# Designing a minibinder against YbeY

A phenylalanine on a β-strand, with isoleucines just before it, is the landmark of this site on endoribonuclease YbeY from Leptolinea. Every structure and binding effect described here is a computational prediction, with no experiment behind it.

Target sequence: MTLSCIRHIAKSSLSTTQTDGDVSIIFTNNTEIHNLNRDFRDVDAPTDVLSFPSDEVDPDSGVRYLGDIVISVEKAATQAKIAGKPLFDEISMLIVHGCLHLAGFDHSSDEQRDEMKKLQESILANLGIKNYSWPEEI

Starting binder, 85 residues: MSDRRIRIYPDDDDDEEVEIDFGPPFSEDDYARVAIDSGGDIYAEIRRDGVPVAFLFVTADADDLERSLARARRQIEKFVRALAQ

The two are predicted to dock like this:
């Protein structure tokens, strides 16, 4: 996955939600994401993606910092293999999902889940990605 | 423990390679390297004991590079600290 692809996926997700601001995307392994999930979410298990929203605003420019997205490439690779799809498509889906969380979307209710799922599908379709699974992250 | 120098492998011909030395206590086999792509985005590879453990990408504003680098440094330090635990 190239840097230009990561930028394009993140910007497309934020643009579609009319959200402006900076994000960080961290690609790591099962061990490190497991430690983060345990230490910050009290969940003692690896996951595919974690989102850490932020309220920071740069005082000089006024640019928002929306937060961090952490992705386990190992978990994504396993899920992509099981689903019979490219790792690129799985990682792209996880980036979109994380960006939507940072933009203020949630899936706590069935209605919120359906809305977020439709939006995620629309963004991925515009990126040319059609066969994705819903992330393991609730 | 780990070297704070991050090495990043740009995958676009237009990308420039940037190296930030976080200084000691990193070992000789550990480092972190930061680069800026042609779009002004910042990326970093984080190693622990010579093994890549994370790759960080930060969306940034090409028109305000100093602010963008300061933000990226803050996020890299945050995740280096978090991953070191």
């Amino acid at each position: 996955m190239t840097l230009s692809c990561i930028r394009h996926i993140a910007k497309s997700s934020l643009s579609t939600t009319q959200t402006d601001g900076d994000v960080s995307i961290i690609f790591t392994n099962n061990t490190e994401i497991h430690n983060l999930n345990r230490d910050f979410r009290d969940v003692d298990a690896p996951t595919d993606v974690l989102s850490f929203p932020s309220d920071e605003v740069d005082p000089d420019s006024g640019v928002r910092y929306l937060g961090d997205i952490v992705i386990s490439v190992e978990k994504a690779a396993t899920q992509a293999k099981i689903a019979g799809k490219p790792l690129f498509d799985e990682i792209s889906m996880l980036i979109v999902h994380g960006c939507l969380h940072l933009a203020g979307f949630d899936h706590s209710s069935d209605e919120q889940r359906d809305e977020m799922k439709k939006l995620q599908e629309s963004i991925l379709a515009n990126l040319g990605i059609k066969n994705y699974s819903w992330p393991e992250e609730i | 423990m780990s070297d704070r120098r991050i090495r990043i492998y740009p995958d676009d011909d237009d990308d420039e390679e940037v190296e930030i030395d976080f200084g000691p206590p990193f070992s000789e086999d550990d480092y972190a390297r930061v680069a800026i792509d042609s779009g002004g985005d910042i990326y970093a590879e984080i190693r622990r004991d010579g093994v890549p453990v994370a790759f960080l990408f930060v969306t940034a504003d090409a028109d305000d590079l100093e602010r963008s680098l300061a933000r990226a440094r803050r996020q890299i330090e945050k995740f280096v600290r978090a991953l070191a635990q």

Initially, the binder's fourth strand pairs with the target strand carrying that phenylalanine, Phe27, while the binder's helix meets nearby hydrophobic and acidic residues. All mutations are in the binder. Each variant is built on and compared with the working design, the best one so far.

## 1. Asp11Tyr

Q: What does Asp11Tyr do in a binder loop?

A: Predicted binding is essentially unchanged. The aspartate only grazes target Thr2 and Leu3, whereas the tyrosine packs against Leu3. A ring suits a leucine neighbor, but the contact brings no clear benefit, and Asp11 stays.

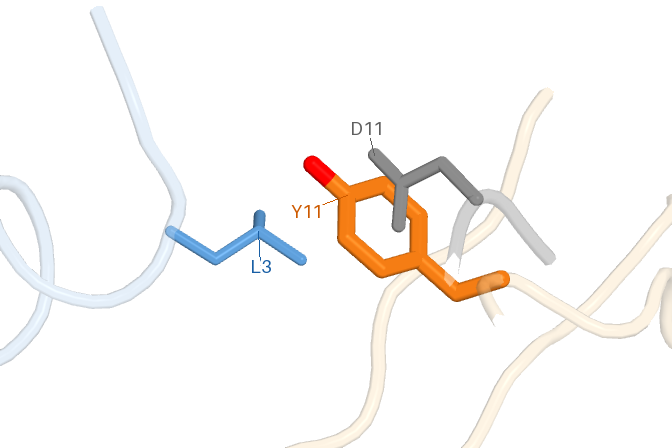
Asp11Tyr near target Leu3, with the old binder overlaid on the new pose, the old side chain gray, the new one orange and target residues blue. Only one of the repeated predictions is pictured each time, with dashes for its possible hydrogen bonds; the text goes by what most predictions agree on, which may be fewer bonds.

## 2. Asp41Glu and Leu56Arg

Q: How do Asp41Glu in the third strand and Leu56Arg in the fourth fare together?

A: They are predicted to diminish binding sharply, and the binder cannot be placed reliably. In the working design, Asp41 forms a salt bridge with target Arg7, and Leu56 rests on target Ile26. Putting a charge against isoleucine seems the harsher change, though neither mutation is tested alone. Both are dropped.

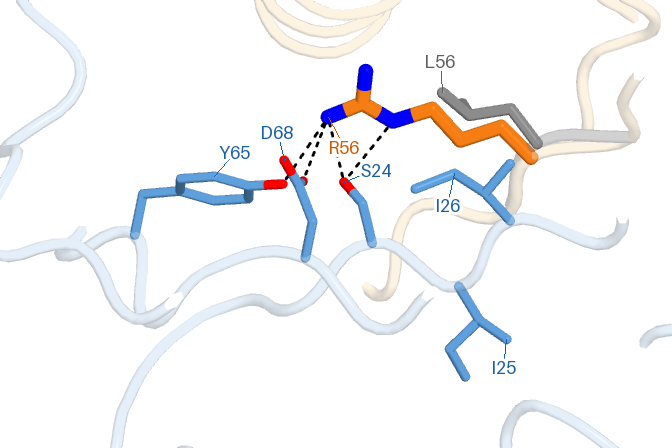
Leu56Arg with target Ser24, Ile25, Ile26, Tyr65 and Asp68.

## 3. Phe55Tyr

Q: What follows from adding a hydroxyl to the fourth strand with Phe55Tyr?

A: Little changes in predicted binding. Tyrosine keeps the backbone hydrogen bond to target Phe27 but loses the phenylalanine's packing on target Leu3 and Phe27. Binder Ile8 now meets Phe27, which may compensate. Phe55 is retained.

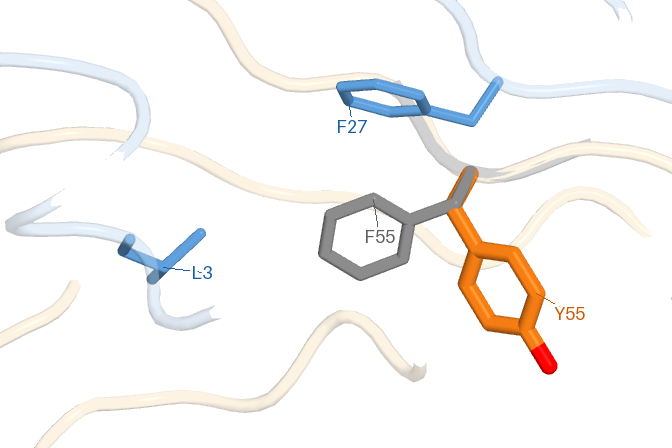
Phe55Tyr beside target Leu3 and Phe27.

## 4. Val53Ile

Q: Does Val53Ile, also in the fourth strand, matter?

A: Binding is predicted to hold steady. The backbone hydrogen bond to target Thr28 survives, the longer side chain reaches target Glu32, and binder Leu83 gains target Leu36. The extra carbon is apparently tolerated without helping, so valine remains.

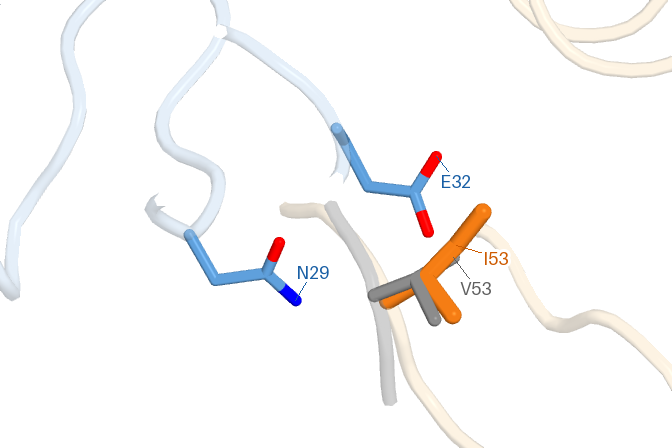
Val53Ile near target Asn29 and Glu32.

## 5. Arg67Glu

Q: What happens when Arg67Glu reverses a charge on the helix?

A: The predicted effect is negligible. Arginine forms a salt bridge with target Asp22 and lies against target Asp58 and Val63; glutamate touches target Ser61 and sits near the like-charged Asp58. Binder Lys78 also loses its salt bridge to target Asp68, but binder Asp61 gains one with target Arg7. Such exchanges may balance out. Arg67 stays.

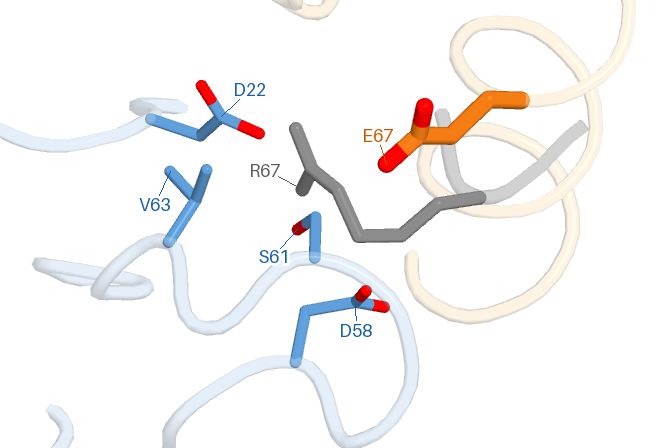
Arg67Glu among target Asp22, Asp58, Ser61 and Val63.

## 6. Arg48Lys and Arg74Glu

Q: What comes of Arg48Lys in the third strand plus Arg74Glu on the helix?

A: Predicted binding stays level, although the binder adopts a different pose. The arginines pair with target Glu32 and Glu56, respectively, while neither replacement holds a lasting contact. These salt bridges seem dispensable, but the altered pose clouds that inference. Neither mutation is kept.

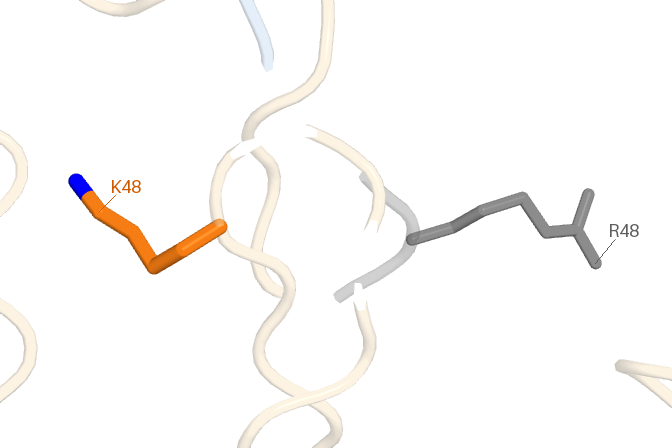
Arg48Lys, with the old binder overlaid on the new pose and no target residue near enough to draw.

## 7. Ala60Tyr

Q: What does Ala60Tyr do in the loop after the fourth strand?

A: It makes no appreciable difference to predicted binding. Alanine skims target Arg7, and tyrosine merely skims target Asp22, so the ring seems to find no surface to cover. Elsewhere, binder Ile8 reaches target Phe27 and binder Phe79 reaches target Leu36, without net benefit. Ala60 remains.

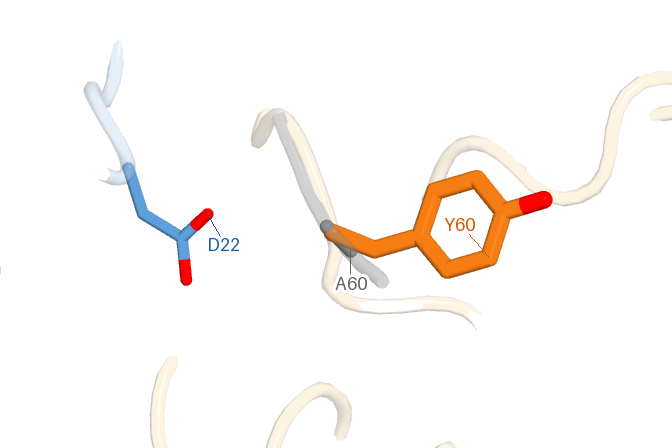
Ala60Tyr near target Asp22.

## 8. Lys78Leu and Leu83Tyr

Q: How does the helix take Lys78Leu with Leu83Tyr?

A: The pair is predicted to diminish binding and yields no dependable pose. Leucine cannot reproduce Lys78's salt bridge with target Asp68, and tyrosine adds bulk where Leu83 meets target Glu32. That bridge also disappears harmlessly in variant 5, so its loss may not be the whole explanation. Both mutations are discarded.

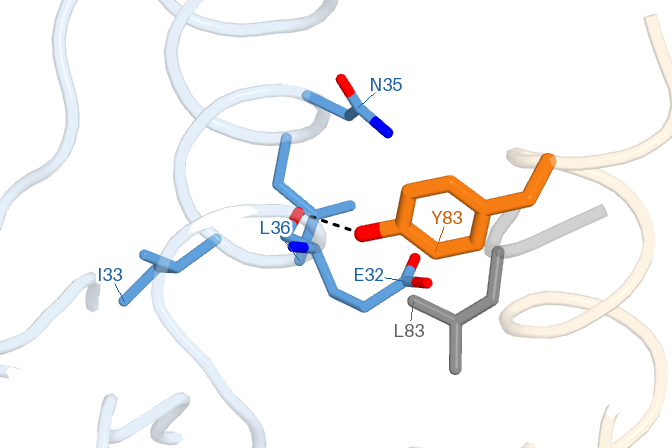
Leu83Tyr with target Glu32, Ile33, Asn35 and Leu36.

## 9. Asp11Thr and Phe79Val

Q: What results from Asp11Thr in the loop and Phe79Val on the helix?

A: Together they are predicted to diminish binding greatly, leaving the pose uncertain. Asp11 hardly reaches the target, whereas Phe79 covers target Ile26, Asp68 and Val70. Valine is probably too short for that patch, though the threonine's share is unknown. The working design stands.

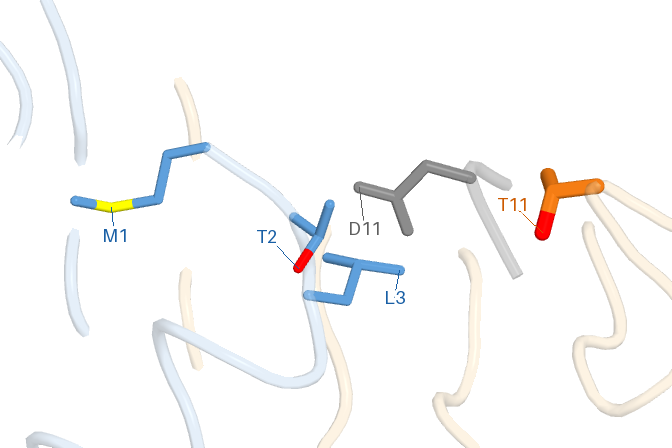
Asp11Thr near target Met1, Thr2 and Leu3, with the variant overlaid on the earlier pose.

## 10. Arg7Pro

Q: What does Arg7Pro do in the binder's first strand?

A: This mutation is predicted to boost binding. The binder's arginine has no persistent partner, but proline packs on target Val73 and makes a backbone hydrogen bond with target Met1. Binder Tyr9 also bonds to Met1's backbone, while binder Ile8 meets target Phe27 and binder Val58 meets target Ser24. Proline restricts the backbone and may help present this segment to the target's N-terminus. Arg7Pro joins the working design.

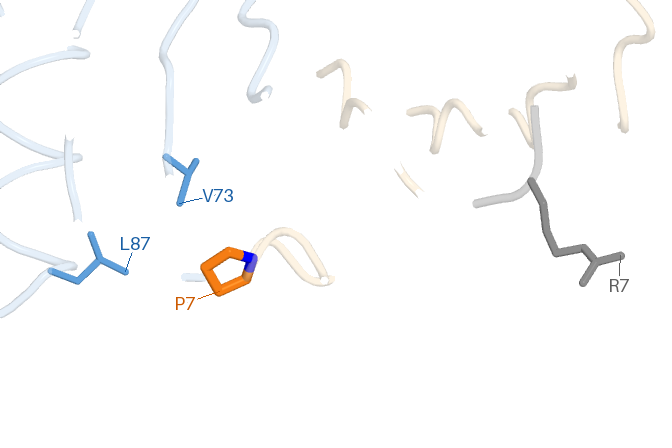
Arg7Pro near target Val73 and Leu87, with the old binder overlaid on the new pose.

## 11. Tyr43Leu and Gln75His

Q: How do Tyr43Leu in the third strand and Gln75His on the helix compare with the working design?

A: They are predicted to diminish binding severely. Each position keeps its partner, target Leu3 and Tyr65 respectively, so local contacts do not explain the drop. Farther off, binder Pro7 leaves target Val73, and binder Tyr9 and Asp11 lose hydrogen bonds to the backbone of target Met1 and Leu3. Either mutation could be responsible, and neither is kept.

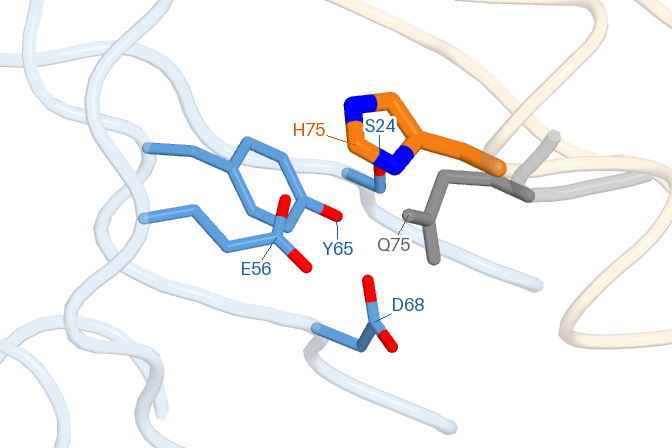
Gln75His with target Ser24, Glu56, Tyr65 and Asp68.

## 12. Arg67His

Q: What is the effect of Arg67His on the helix?

A: Binding is predicted to be much the same. In the current pose, arginine forms salt bridges with target Asp58 and Asp60; the shorter, mostly neutral histidine simply touches Asp60. As with glutamate, the result suggests that a positive charge is optional here. Arg67 stays.

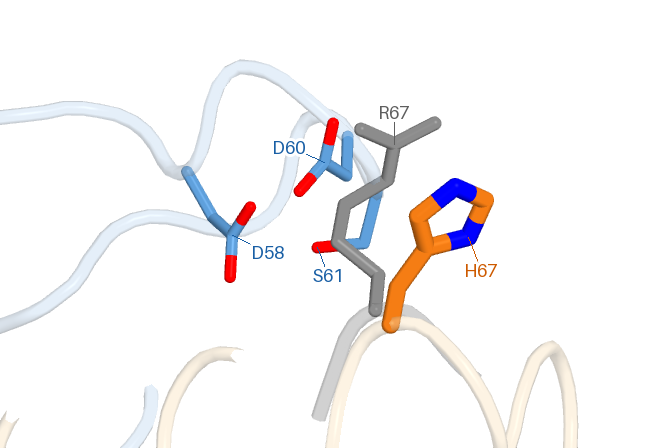
Arg67His beside target Asp58, Asp60 and Ser61.

## 13. Phe55His

Q: How does the fourth strand respond to Phe55His?

A: The swap is predicted to diminish binding. Histidine preserves the backbone bond to target Phe27 but gives up packing on target Leu3 and Phe27. Tyrosine loses that packing without penalty, so the difference may lie in histidine's smaller, more polar ring or in losses elsewhere: binder Asp37's salt bridge to target Arg7 and binder Val58's contact with target Ser24. Phe55 is retained.

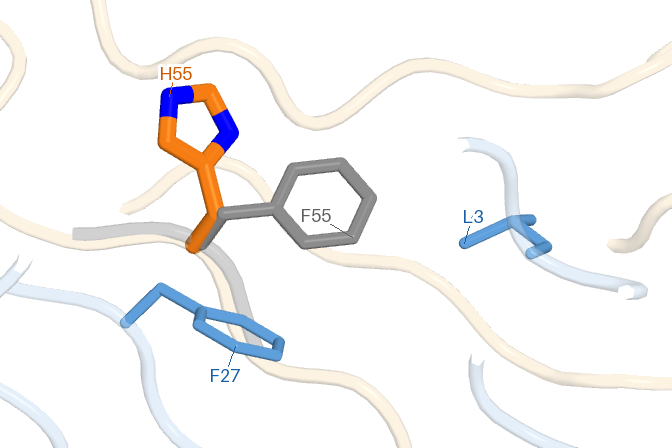
Phe55His beside target Leu3 and Phe27.

## 14. Ala54Gln and Lys78Arg

Q: What happens with Ala54Gln in the fourth strand and Lys78Arg on the helix?

A: The combination is predicted to boost binding. Alanine only brushes the target strand, whereas glutamine packs on target Phe27 and hydrogen-bonds to it through the backbone. Position 78 trades its salt bridge from target Asp68 to Glu56.

Binder Phe55 moves from target Leu3 to Ser24 and Ile26, binder Leu56 takes over Leu3, and binder Val53 loses its bond to target Thr28. This suggests that the paired strands shift register, though neither mutation can be credited alone. Both are carried forward.

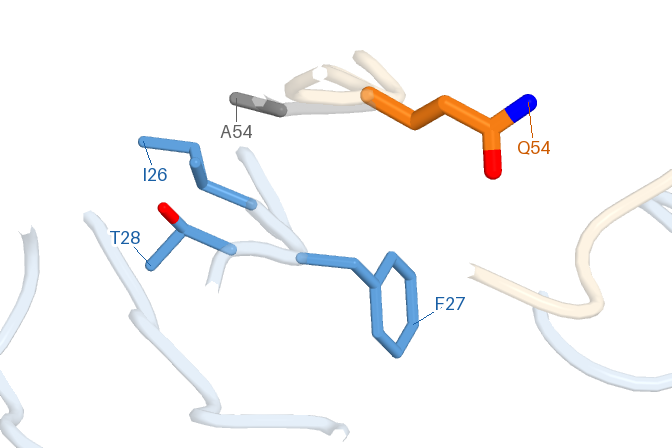
Ala54Gln with target Ile26, Phe27 and Thr28.

## 15. Phe79Met

Q: What does Phe79Met do on the helix?

A: It is predicted to diminish binding. Phenylalanine now spans target Ile26 and Leu36; methionine keeps Ile26 but exchanges Leu36 for target Asp68. Binder Arg67 also loses its hold on target Asp22, Asp58 and Val63, with binder Arg71 taking up the latter pair. A broad, rigid ring may seat the helix better than a flexible chain, consistent with the variant containing Phe79Val. Phe79 stays.

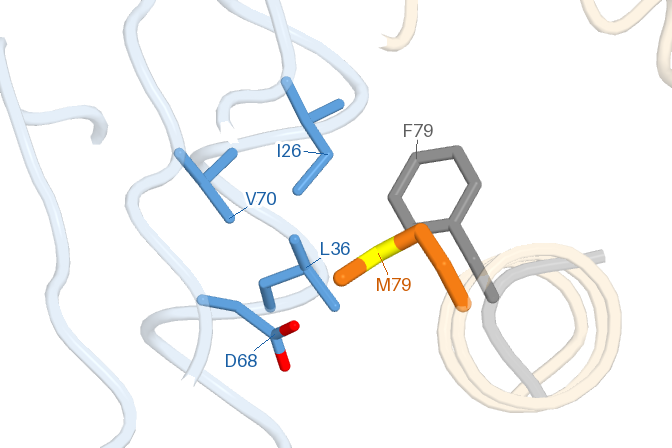
Phe79Met among target Ile26, Leu36, Asp68 and Val70.

## 16. Arg5Tyr and Val58Leu

Q: What comes of Arg5Tyr in the first strand and Val58Leu in the fourth?

A: These mutations are predicted to boost binding. Arg5 scarcely reaches target Val73, and its replacement has no stable target contact. Leucine keeps valine's backbone bond to target Val23 and adds packing on target Arg7 and Ile25, plausibly through its longer reach.

Binder Glu17 and Val18 now engage target Thr2 and Leu3, while binder Pro7 releases target Met1 and binder Ile8 leaves target Ile6 and Phe27. Tyrosine could contribute to this rearrangement, so the credit cannot be divided. Both mutations are kept.

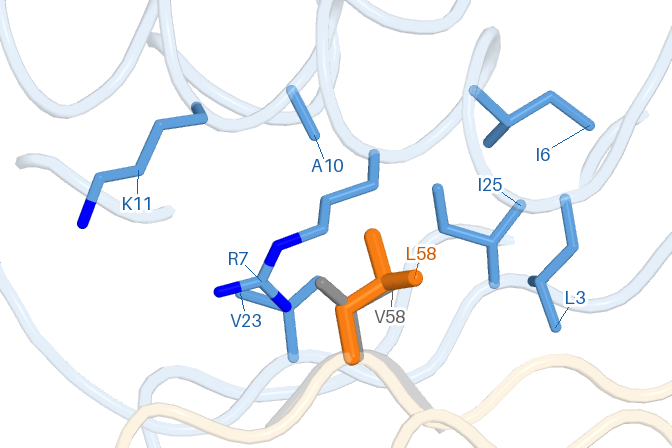
Val58Leu with target Leu3, Ile6, Arg7, Ala10, Lys11, Val23 and Ile25.

## The resulting design

Variant 16 is the best overall, carrying Arg5Tyr, Arg7Pro, Ala54Gln, Val58Leu and Lys78Arg. Its interface is modelled with confidence, and its predicted binding is far stronger than the starting binder's.

Final sequence: MSDRYIPIYPDDDDDEEVEIDFGPPFSEDDYARVAIDSGGDIYAEIRRDGVPVQFLFLTADADDLERSLARARRQIERFVRALAQ

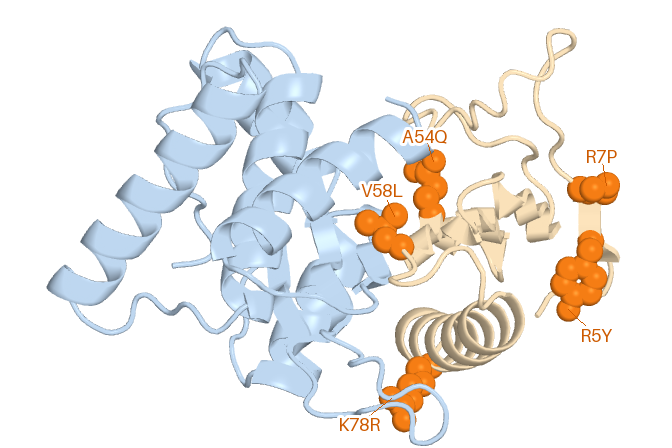
The final complex, with the target pale blue, the binder pale orange and side chains that differ from the start as orange spheres.

## What this target wants

The predictions favor a binder strand paired with target Val23, Ile25 and Phe27, here through the backbones of Leu58, Leu56 and Gln54. The leucines supply hydrophobic packing, glutamine lies against Phe27, and binder Phe55 covers target Ser24 and Ile26.

They also favor a large aromatic at binder position 79, over target Ile26, Leu36 and Val70. In the final model, hydrophobic binder residues Val18, Ile20 and Phe22 enclose the target's N-terminal region, and binder Asp41 pairs with target Arg7, though none is tested alone. The helix's salt bridges look more negotiable, particularly at position 67.

Avoid histidine at binder position 55 and methionine at 79, each predicted to diminish binding by itself. Treat Asp41Glu with Leu56Arg, Lys78Leu with Leu83Tyr, Asp11Thr with Phe79Val, and Tyr43Leu with Gln75His as unfavorable combinations whose individual effects remain unknown.